# Designing a minibinder for a GreA/GreB family elongation factor

The target is a GreA/GreB family elongation factor from Pseudomonadota.

Target sequence: MIYLTENGFKRLQSLLQKKQEEYDQVRAARQAAFELSGDGWHDNPEFNRQQQMEASLNHTIKELTDRLAQARLVVITEGARPVGEVAIGSWVSISRWNVRGNERIDEQWEIVGFDETDADCRQIAYNAPLAKAIMGLKTGDLSEELSLGNQTWEIEITALSKNKPSIHSN

Starting minibinder: SPSEEAQELLAEAVGLLKSVASGGNFDPDEVRKSVRKIESALEDVPEDPQIVSQIILILKIILSRLS

Computed backbone of the complex, before any changes:
Amino acid sequence: MIYLTENGFKRLQSLLQKKQEEYDQVRAARQAAFELSGDGWHDNPEFNRQQQMEASLNHTIKELTDRLAQARLVVITEGARPVGEVAIGSWVSISRWNVRGNERIDEQWEIVGFDETDADCRQIAYNAPLAKAIMGLKTGDLSEELSLGNQTWEIEITALSKNKPSIHSN
Amino acid sequence: SPSEEAQELLAEAVGLLKSVASGGNFDPDEVRKSVRKIESALEDVPEDPQIVSQIILILKIILSRLS
């Protein structure tokens, strides 16, 4: 079972529809290549390429469909974000440093749905390594060590906020 | 349990798509009957726009494979 936001569901549905459209195009191209071959009992590289693409797209469509079946909606409500512990929908402030102690990074993240990371919007999926390391932690808690980018990090939860800052307020 | 009914219909639609997409043989008339059963059952499910839209999308994909 995975959790998706409304945007996550929309993206997954759009991707499934796109892959089905690609499948339909590949199937039509394979049929056209077969008809142009005439004696296609020997080597028909375009037919073979399209057949391989069709099989790959079918696998992807089955996987995306399974993901839709496993998905459950999570509603993130501004002003009601979790503050008792890091959870899906949290706006979390963290301080992290490498174990050598020579680099410290202060960050803020919105914890969002499965594979919904968008760093430009400061959104991190609950299943991403950083988010996994901090899920369930409270303000003032320290994470266990996290290996990330060939470095080992420790993470402190410095705040959990009911509201996400406006992107227009600088 | 209204959410459970919608989830069961979603699982049925997914299973049907997998059988149609497997590359094996299927009876298009039996698949159409199964699609109509799921569509009819959706009329009795309380509104859950996310799950219903997913089921409808999957049913459209199934039907496109039968043409």

Every structure and binding outcome described here comes from computation, not measurement.

## 1. V14F/I61F

Phenylalanines replace binder V14 in helix 1 and I61 in helix 3. Their earlier contacts are unknown, since the starting design cannot be placed reliably on the target. This variant is predicted to bind more weakly than the start. Its placement is also uncertain, so contacts cannot explain the decline.

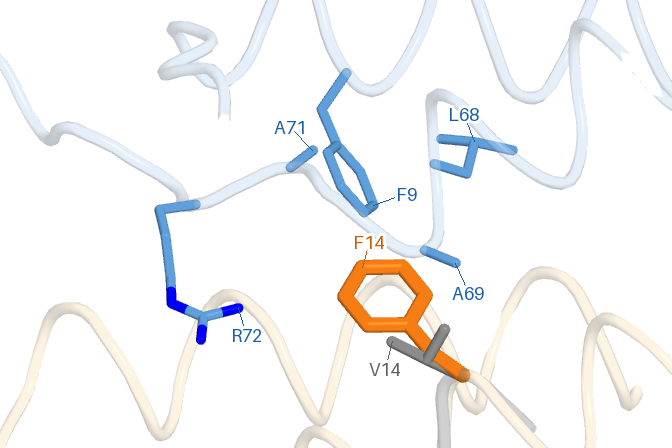
V14F near target F9, L68 and R72, with the old binder overlaid on the new pose (old side chain gray, new orange, target residues blue). Only one of the repeated predictions is pictured each time, with dashes for its possible hydrogen bonds; the description keeps to bonds found in a majority of the models.

## 2. I61N

Binder I61, still without known partners, becomes a polar asparagine. The prediction is reduced binding. No dependable pose emerges to show why.

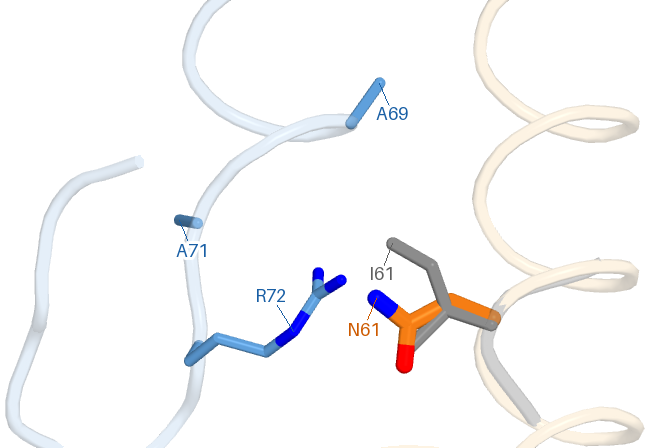
I61N near target A69, A71 and R72, with the old binder overlaid on the new pose.

## 3. R65Q

Binder R65 in helix 3, whose contacts are likewise unknown, becomes a shorter, neutral glutamine. The variant should bind less avidly than the start. The complex remains too uncertain to interpret.

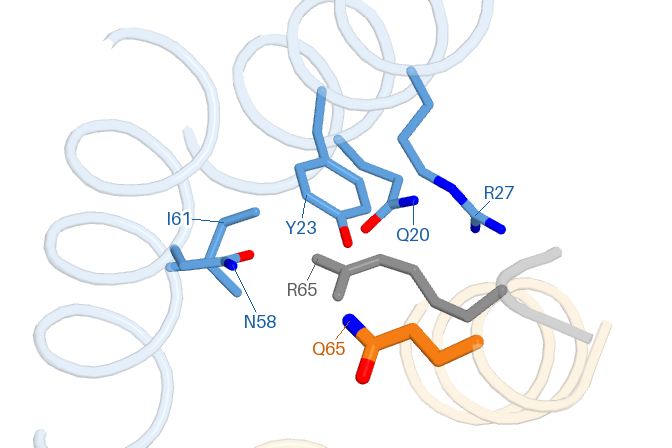
R65Q with target Q20, Y23, R27 and N58.

## 4. Q50P

Proline replaces binder Q50, which lies early in helix 3 and has no established contacts. This variant is predicted to bind more strongly than the start and is carried forward. A credible pose now appears, with P50 against target E6. Proline is often tolerated at the beginning of a helix, and its rigid ring may help seat this end.

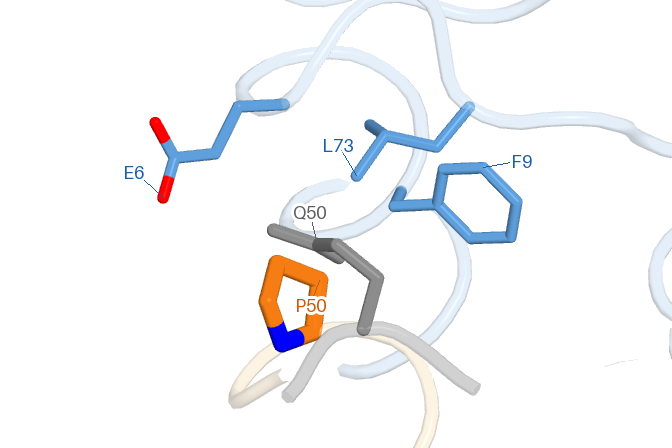
Q50P with target E6, F9 and L73.

## 5. L17N/K18L/R65Q

In the best design so far, binder L17 rests on target T65, and binder K18 forms a salt bridge with target D66. Binder R65 hydrogen-bonds to target Q20 and N58 and lies against Y23. Replacing all three is predicted to reduce binding sharply, and the pose becomes unreliable. Lost packing, charge pairing or hydrogen bonding could each contribute.

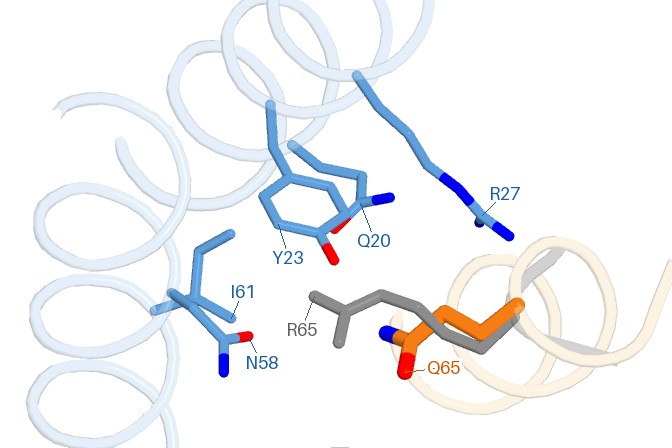
R65Q overlaid on the earlier design's pose, near target Q20, Y23 and N58.

## 6. I61E/S64A/R65E

Binder I61 sits against target L16 and Q20, while binder S64 and R65 both hydrogen-bond to that glutamine. With these substitutions, the binder should hold the target far less avidly than the best design so far. It has no convincing placement. A carboxylate beside a leucine, a missing hydroxyl and a reversed charge are all plausible costs, inseparable here.

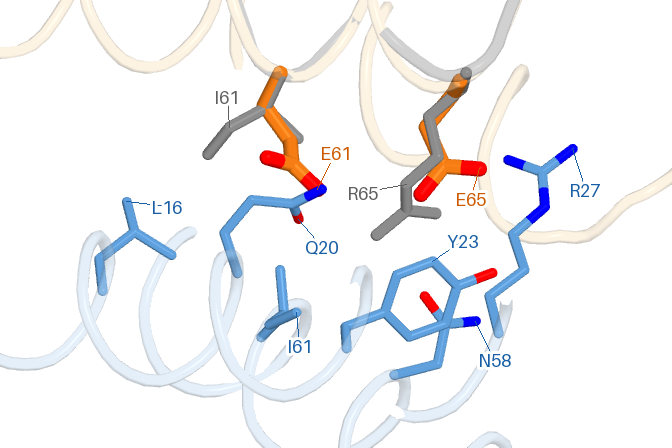
R65E and I61E overlaid on the earlier design's pose, near target L16, Q20, Y23 and N58.

## 7. Q54R

Binder Q54 in helix 3 hydrogen-bonds to the backbone of target F9 and touches Q13 and L68. With arginine there, the modelled binder binds more strongly and becomes the best design so far.

R54 lies against target F9 and L68 and hydrogen-bonds to the backbone of L68 and A71. Its length probably lets it cover hydrophobic surface while reaching carbonyls at the end of the target helix. Binder A21 and I58 gain contact with target K62 and T65, respectively, while binder Q7 leaves target R72.

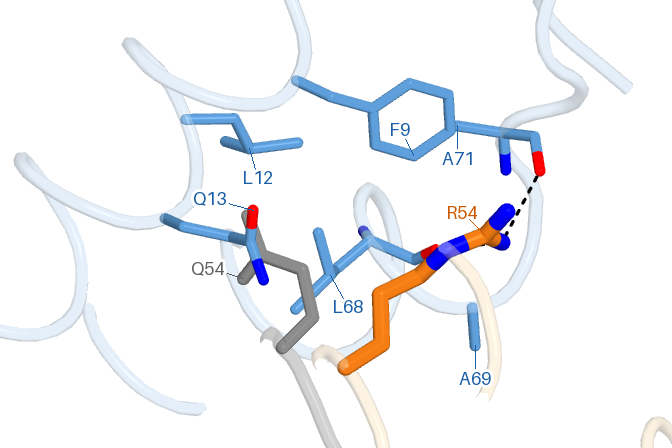
Q54R with target F9, Q13, L68 and A71.

## 8. I51Q

Binder I51 in helix 3 has no consistent contact with the target. Changing it to glutamine is predicted to reduce binding greatly, and the pose is no longer dependable. Direct contacts do not explain this, though an effect on how the helix sits is possible.

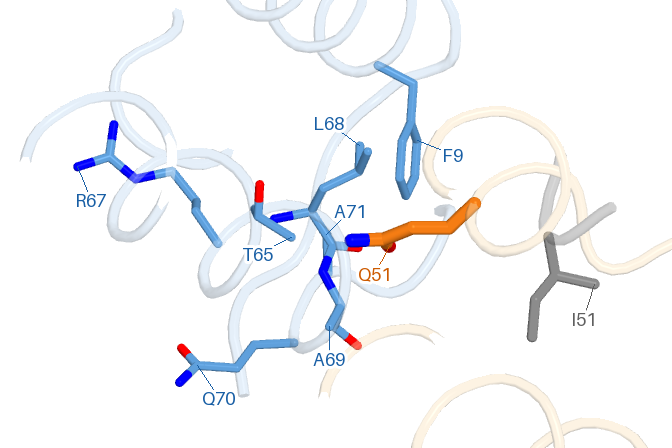
I51Q overlaid on the earlier design's pose, near target F9, L68 and A71.

## 9. L17F/I58F

Binder L17 and I58 both touch target T65, from helices 1 and 3. With phenylalanine at each, the binder should bind more avidly than the best design so far, and both substitutions are kept.

F17 spans target I61, K62 and T65, and F58 reaches target L16, T65 and L68. The larger rings likely cover more nonpolar surface, though neither can be credited alone. Binder R65 gains a backbone hydrogen bond with target R27, and binder V14 loses touch with target T65.

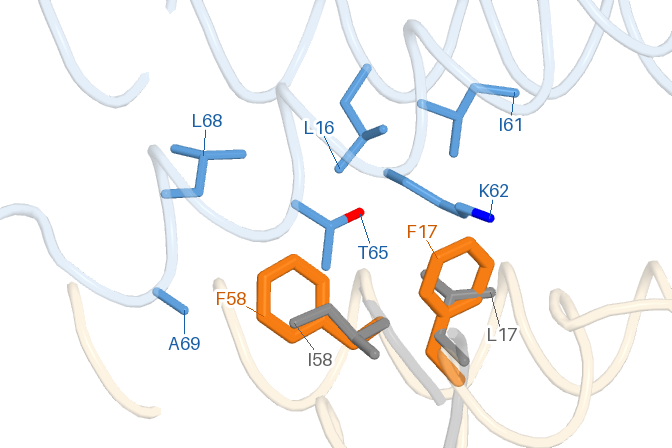
L17F and I58F with target L16, I61, K62, T65 and L68.

## 10. I51Q

The same substitution is now made alongside F17 and F58, where binder I51 still lacks a steady target partner. The variant is predicted to bind far more weakly than the best design so far. Again it cannot be placed reliably, and contacts offer no explanation.

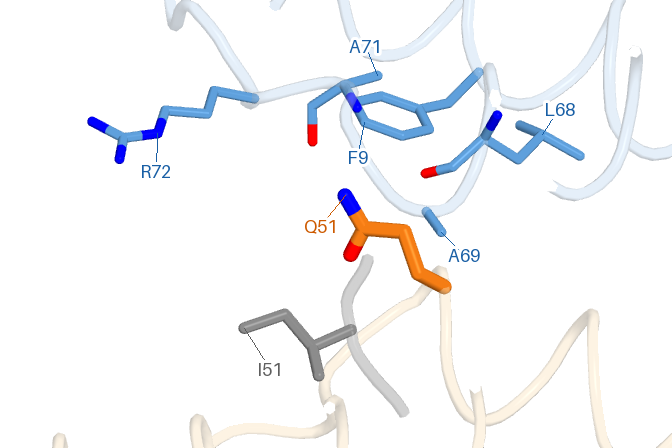
I51Q overlaid on the earlier design's pose, near target F9, L68 and R72.

## 11. F17H

Histidine replaces binder F17, which covers target I61, K62 and T65. The prediction is a large loss of binding, with no trustworthy pose. Histidine keeps a flat ring but is smaller and more polar, which suggests that this patch needs hydrophobic contact.

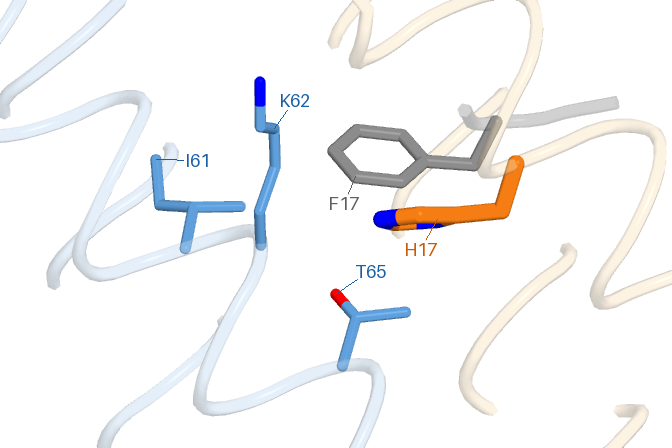
F17H overlaid on the earlier design's pose, near target I61, K62 and T65.

## 12. S53Y/R54K/R65K

Binder S53 hydrogen-bonds to target Q13, R54 to the backbone of target L68 and A71, and R65 to target Q20 and N58. This variant should bind much less avidly than the best design so far, and its placement is uncertain. Lysine keeps arginine's charge but not its branched hydrogen-bonding tip, and tyrosine may crowd the serine's site. Any of these could matter.

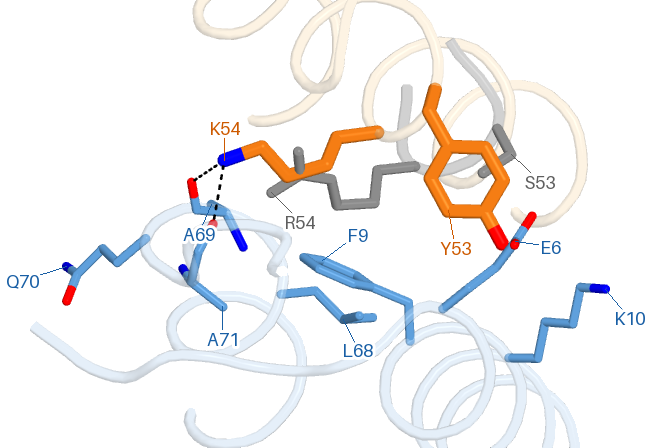
R54K and S53Y with target E6, F9, L68 and A71.

## 13. R65M

Binder R65, which engages target Q20, Y23, R27 and N58, becomes methionine. This binder is predicted to bind more weakly than the best design so far.

M65 finds no lasting partner, and the pose shifts. Despite some new contacts elsewhere, binder F17 leaves target I61 and K62, and the salt bridge from binder K18 to target D66 breaks. Arginine's polar tip probably helps hold the whole binder in register.

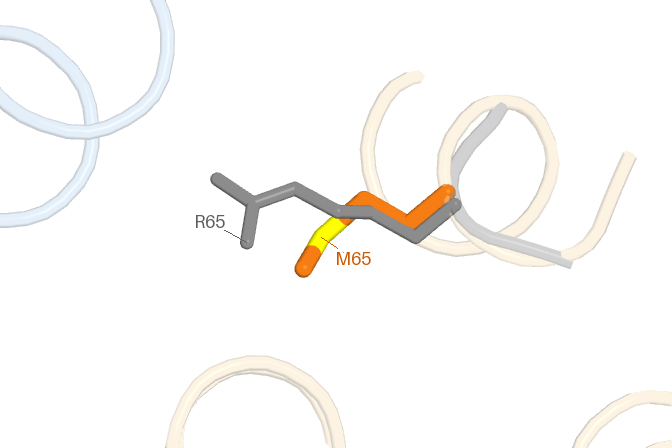
R65M, with the old binder overlaid on the new pose and no target residue close enough to draw.

## 14. F58L

Leucine replaces binder F58, which touches target L16, T65 and L68. The prediction is reduced binding. L58 keeps the latter two but misses L16, and binder R65 loses its backbone bond with target R27. New contacts from binder Q7 and V14 evidently do not compensate, so reaching target L16 may matter.

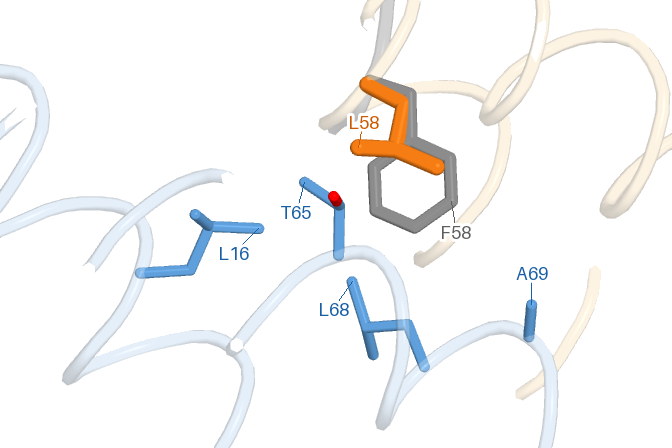
F58L with target L16, T65, L68 and A69.

## 15. F17L/R54L

Binder F17 covers target I61, K62 and T65, while binder R54 meets target F9, L68 and A71. With leucine at both positions, the binder should bind far less avidly than the best design so far.

L17 touches only target T65. L54 rests on target Q13 and L68 but cannot make arginine's hydrogen bonds. Backbone bonds from binder A21 to target N58 and from binder R65 to target R27 also disappear. Either substitution, or their combination, could be responsible.

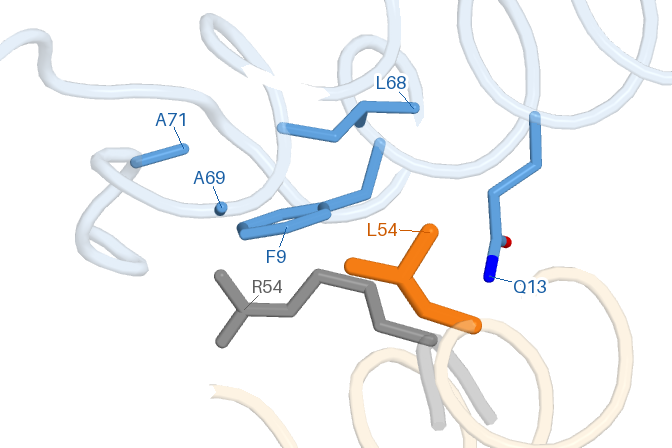
R54L with target F9, Q13, L68 and A71.

## 16. F58W/S64I

Binder F58 sits among target L16, T65 and L68, and binder S64 hydrogen-bonds to target Q20 and R27. The variant is predicted to bind much more weakly than the best design so far, without a reliable pose. Tryptophan may be too bulky, or isoleucine may disturb the serine's polar surroundings.

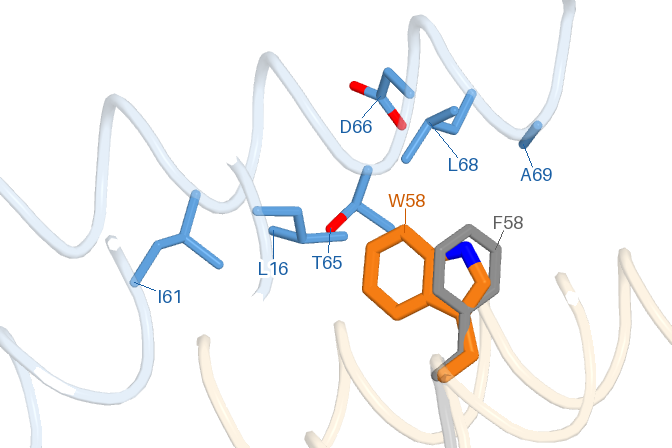
F58W overlaid on the earlier design's pose, near target L16, T65 and L68.

## 17. R65Y

Tyrosine replaces binder R65, which bridges target Q20 and N58 beside Y23. The prediction is a steep drop in binding, and no clear pose remains. A rigid ring presumably cannot reproduce arginine's flexible reach and hydrogen bonding.

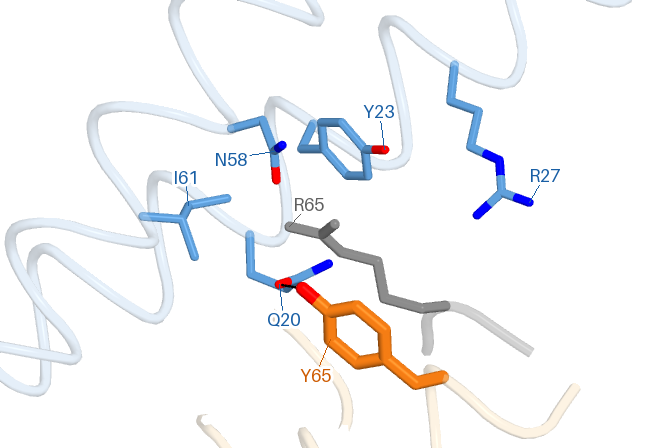
R65Y with target Q20, Y23, R27 and N58.

## 18. L57A/F58Y/S67D

Binder L57 touches target Q13 and L16, and F58 touches target L16, T65 and L68. Binder S67, in the terminal loop, only grazes target R27. This variant should bind far less avidly than the best design so far, and its placement is doubtful. Alanine removes packing and tyrosine brings a hydroxyl toward leucines. Either could outweigh any attraction between the aspartate and target R27.

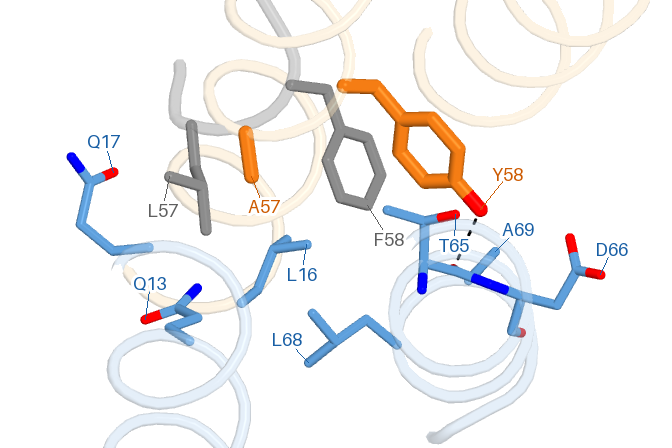
F58Y and L57A with target Q13, L16, T65 and L68.

## 19. I51Q/R54L/F58I

Binder I51 has no regular partner, R54 engages target F9, L68 and A71, and F58 contacts target L16, T65 and L68. This variant is predicted to bind more strongly than the best design so far, and all three substitutions are kept.

Q51 now touches target F9, L54 meets target Q13 and L68, and I58 retains target L16. Binder Q7 gains hydrogen bonds to the backbone of target L68, A69 and A71, although some helix 3 contacts go, including the bond from binder S64 to target Q20.

Shortening residue 54 may let Q7 take over the backbone site that arginine occupied. However, I51Q alone and R54L with F17L both scored poorly, so the gain appears to depend on the combination.

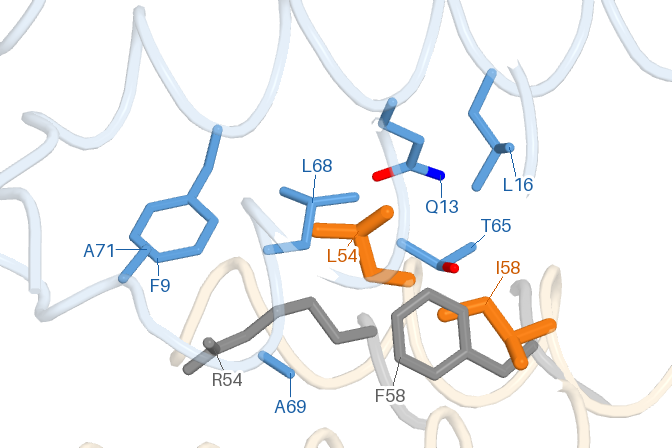
R54L and F58I with target F9, Q13, L16 and L68.

## What the target wants from a binder

The best design overall is variant 19, carrying L17F/Q50P/I51Q/Q54L, with position 58 back to isoleucine. It has a confidently modelled interface and is predicted to bind far more strongly than the start.

Final sequence: SPSEEAQELLAEAVGLFKSVASGGNFDPDEVRKSVRKIESALEDVPEDPPQVSLIILILKIILSRLS

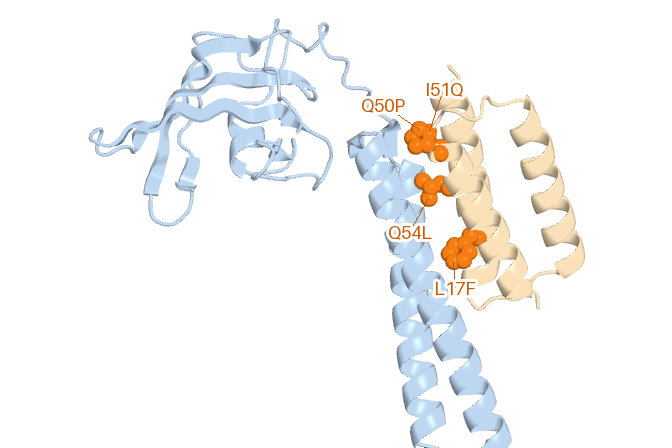
The final complex, with the target pale blue, the binder pale orange and side chains that differ from the start as orange spheres.

The predictions favor a hydrophobic center spread across binder helices 1 and 3. Binder L10, V14 and F17 cover the target helix from I61 to A69, with phenylalanine the preferred residue at 17. Binder L54 touches target L68, while binder L57, I58 and I61 gather around target L16. At position 58, phenylalanine and isoleucine each serve in a suitable context.

At one end, the models favor binder P50 against target E6, F9 and L73, and a hydrogen-bond donor for the backbone around target L68 and A71, supplied by binder R54 or Q7. At the other, they favor arginine at binder position 65, bridging target Q20 and N58. Binder K18 pairs with target D66 and binder S53 with target Q13, though neither was tested alone.

The predictions argue against replacing binder R65, putting polar residues at binder positions 17 or 61, and, less conclusively, enlarging position 58 beyond phenylalanine. They support glutamine at 51 only in the company of L54 and I58, so these neighboring positions are best judged together.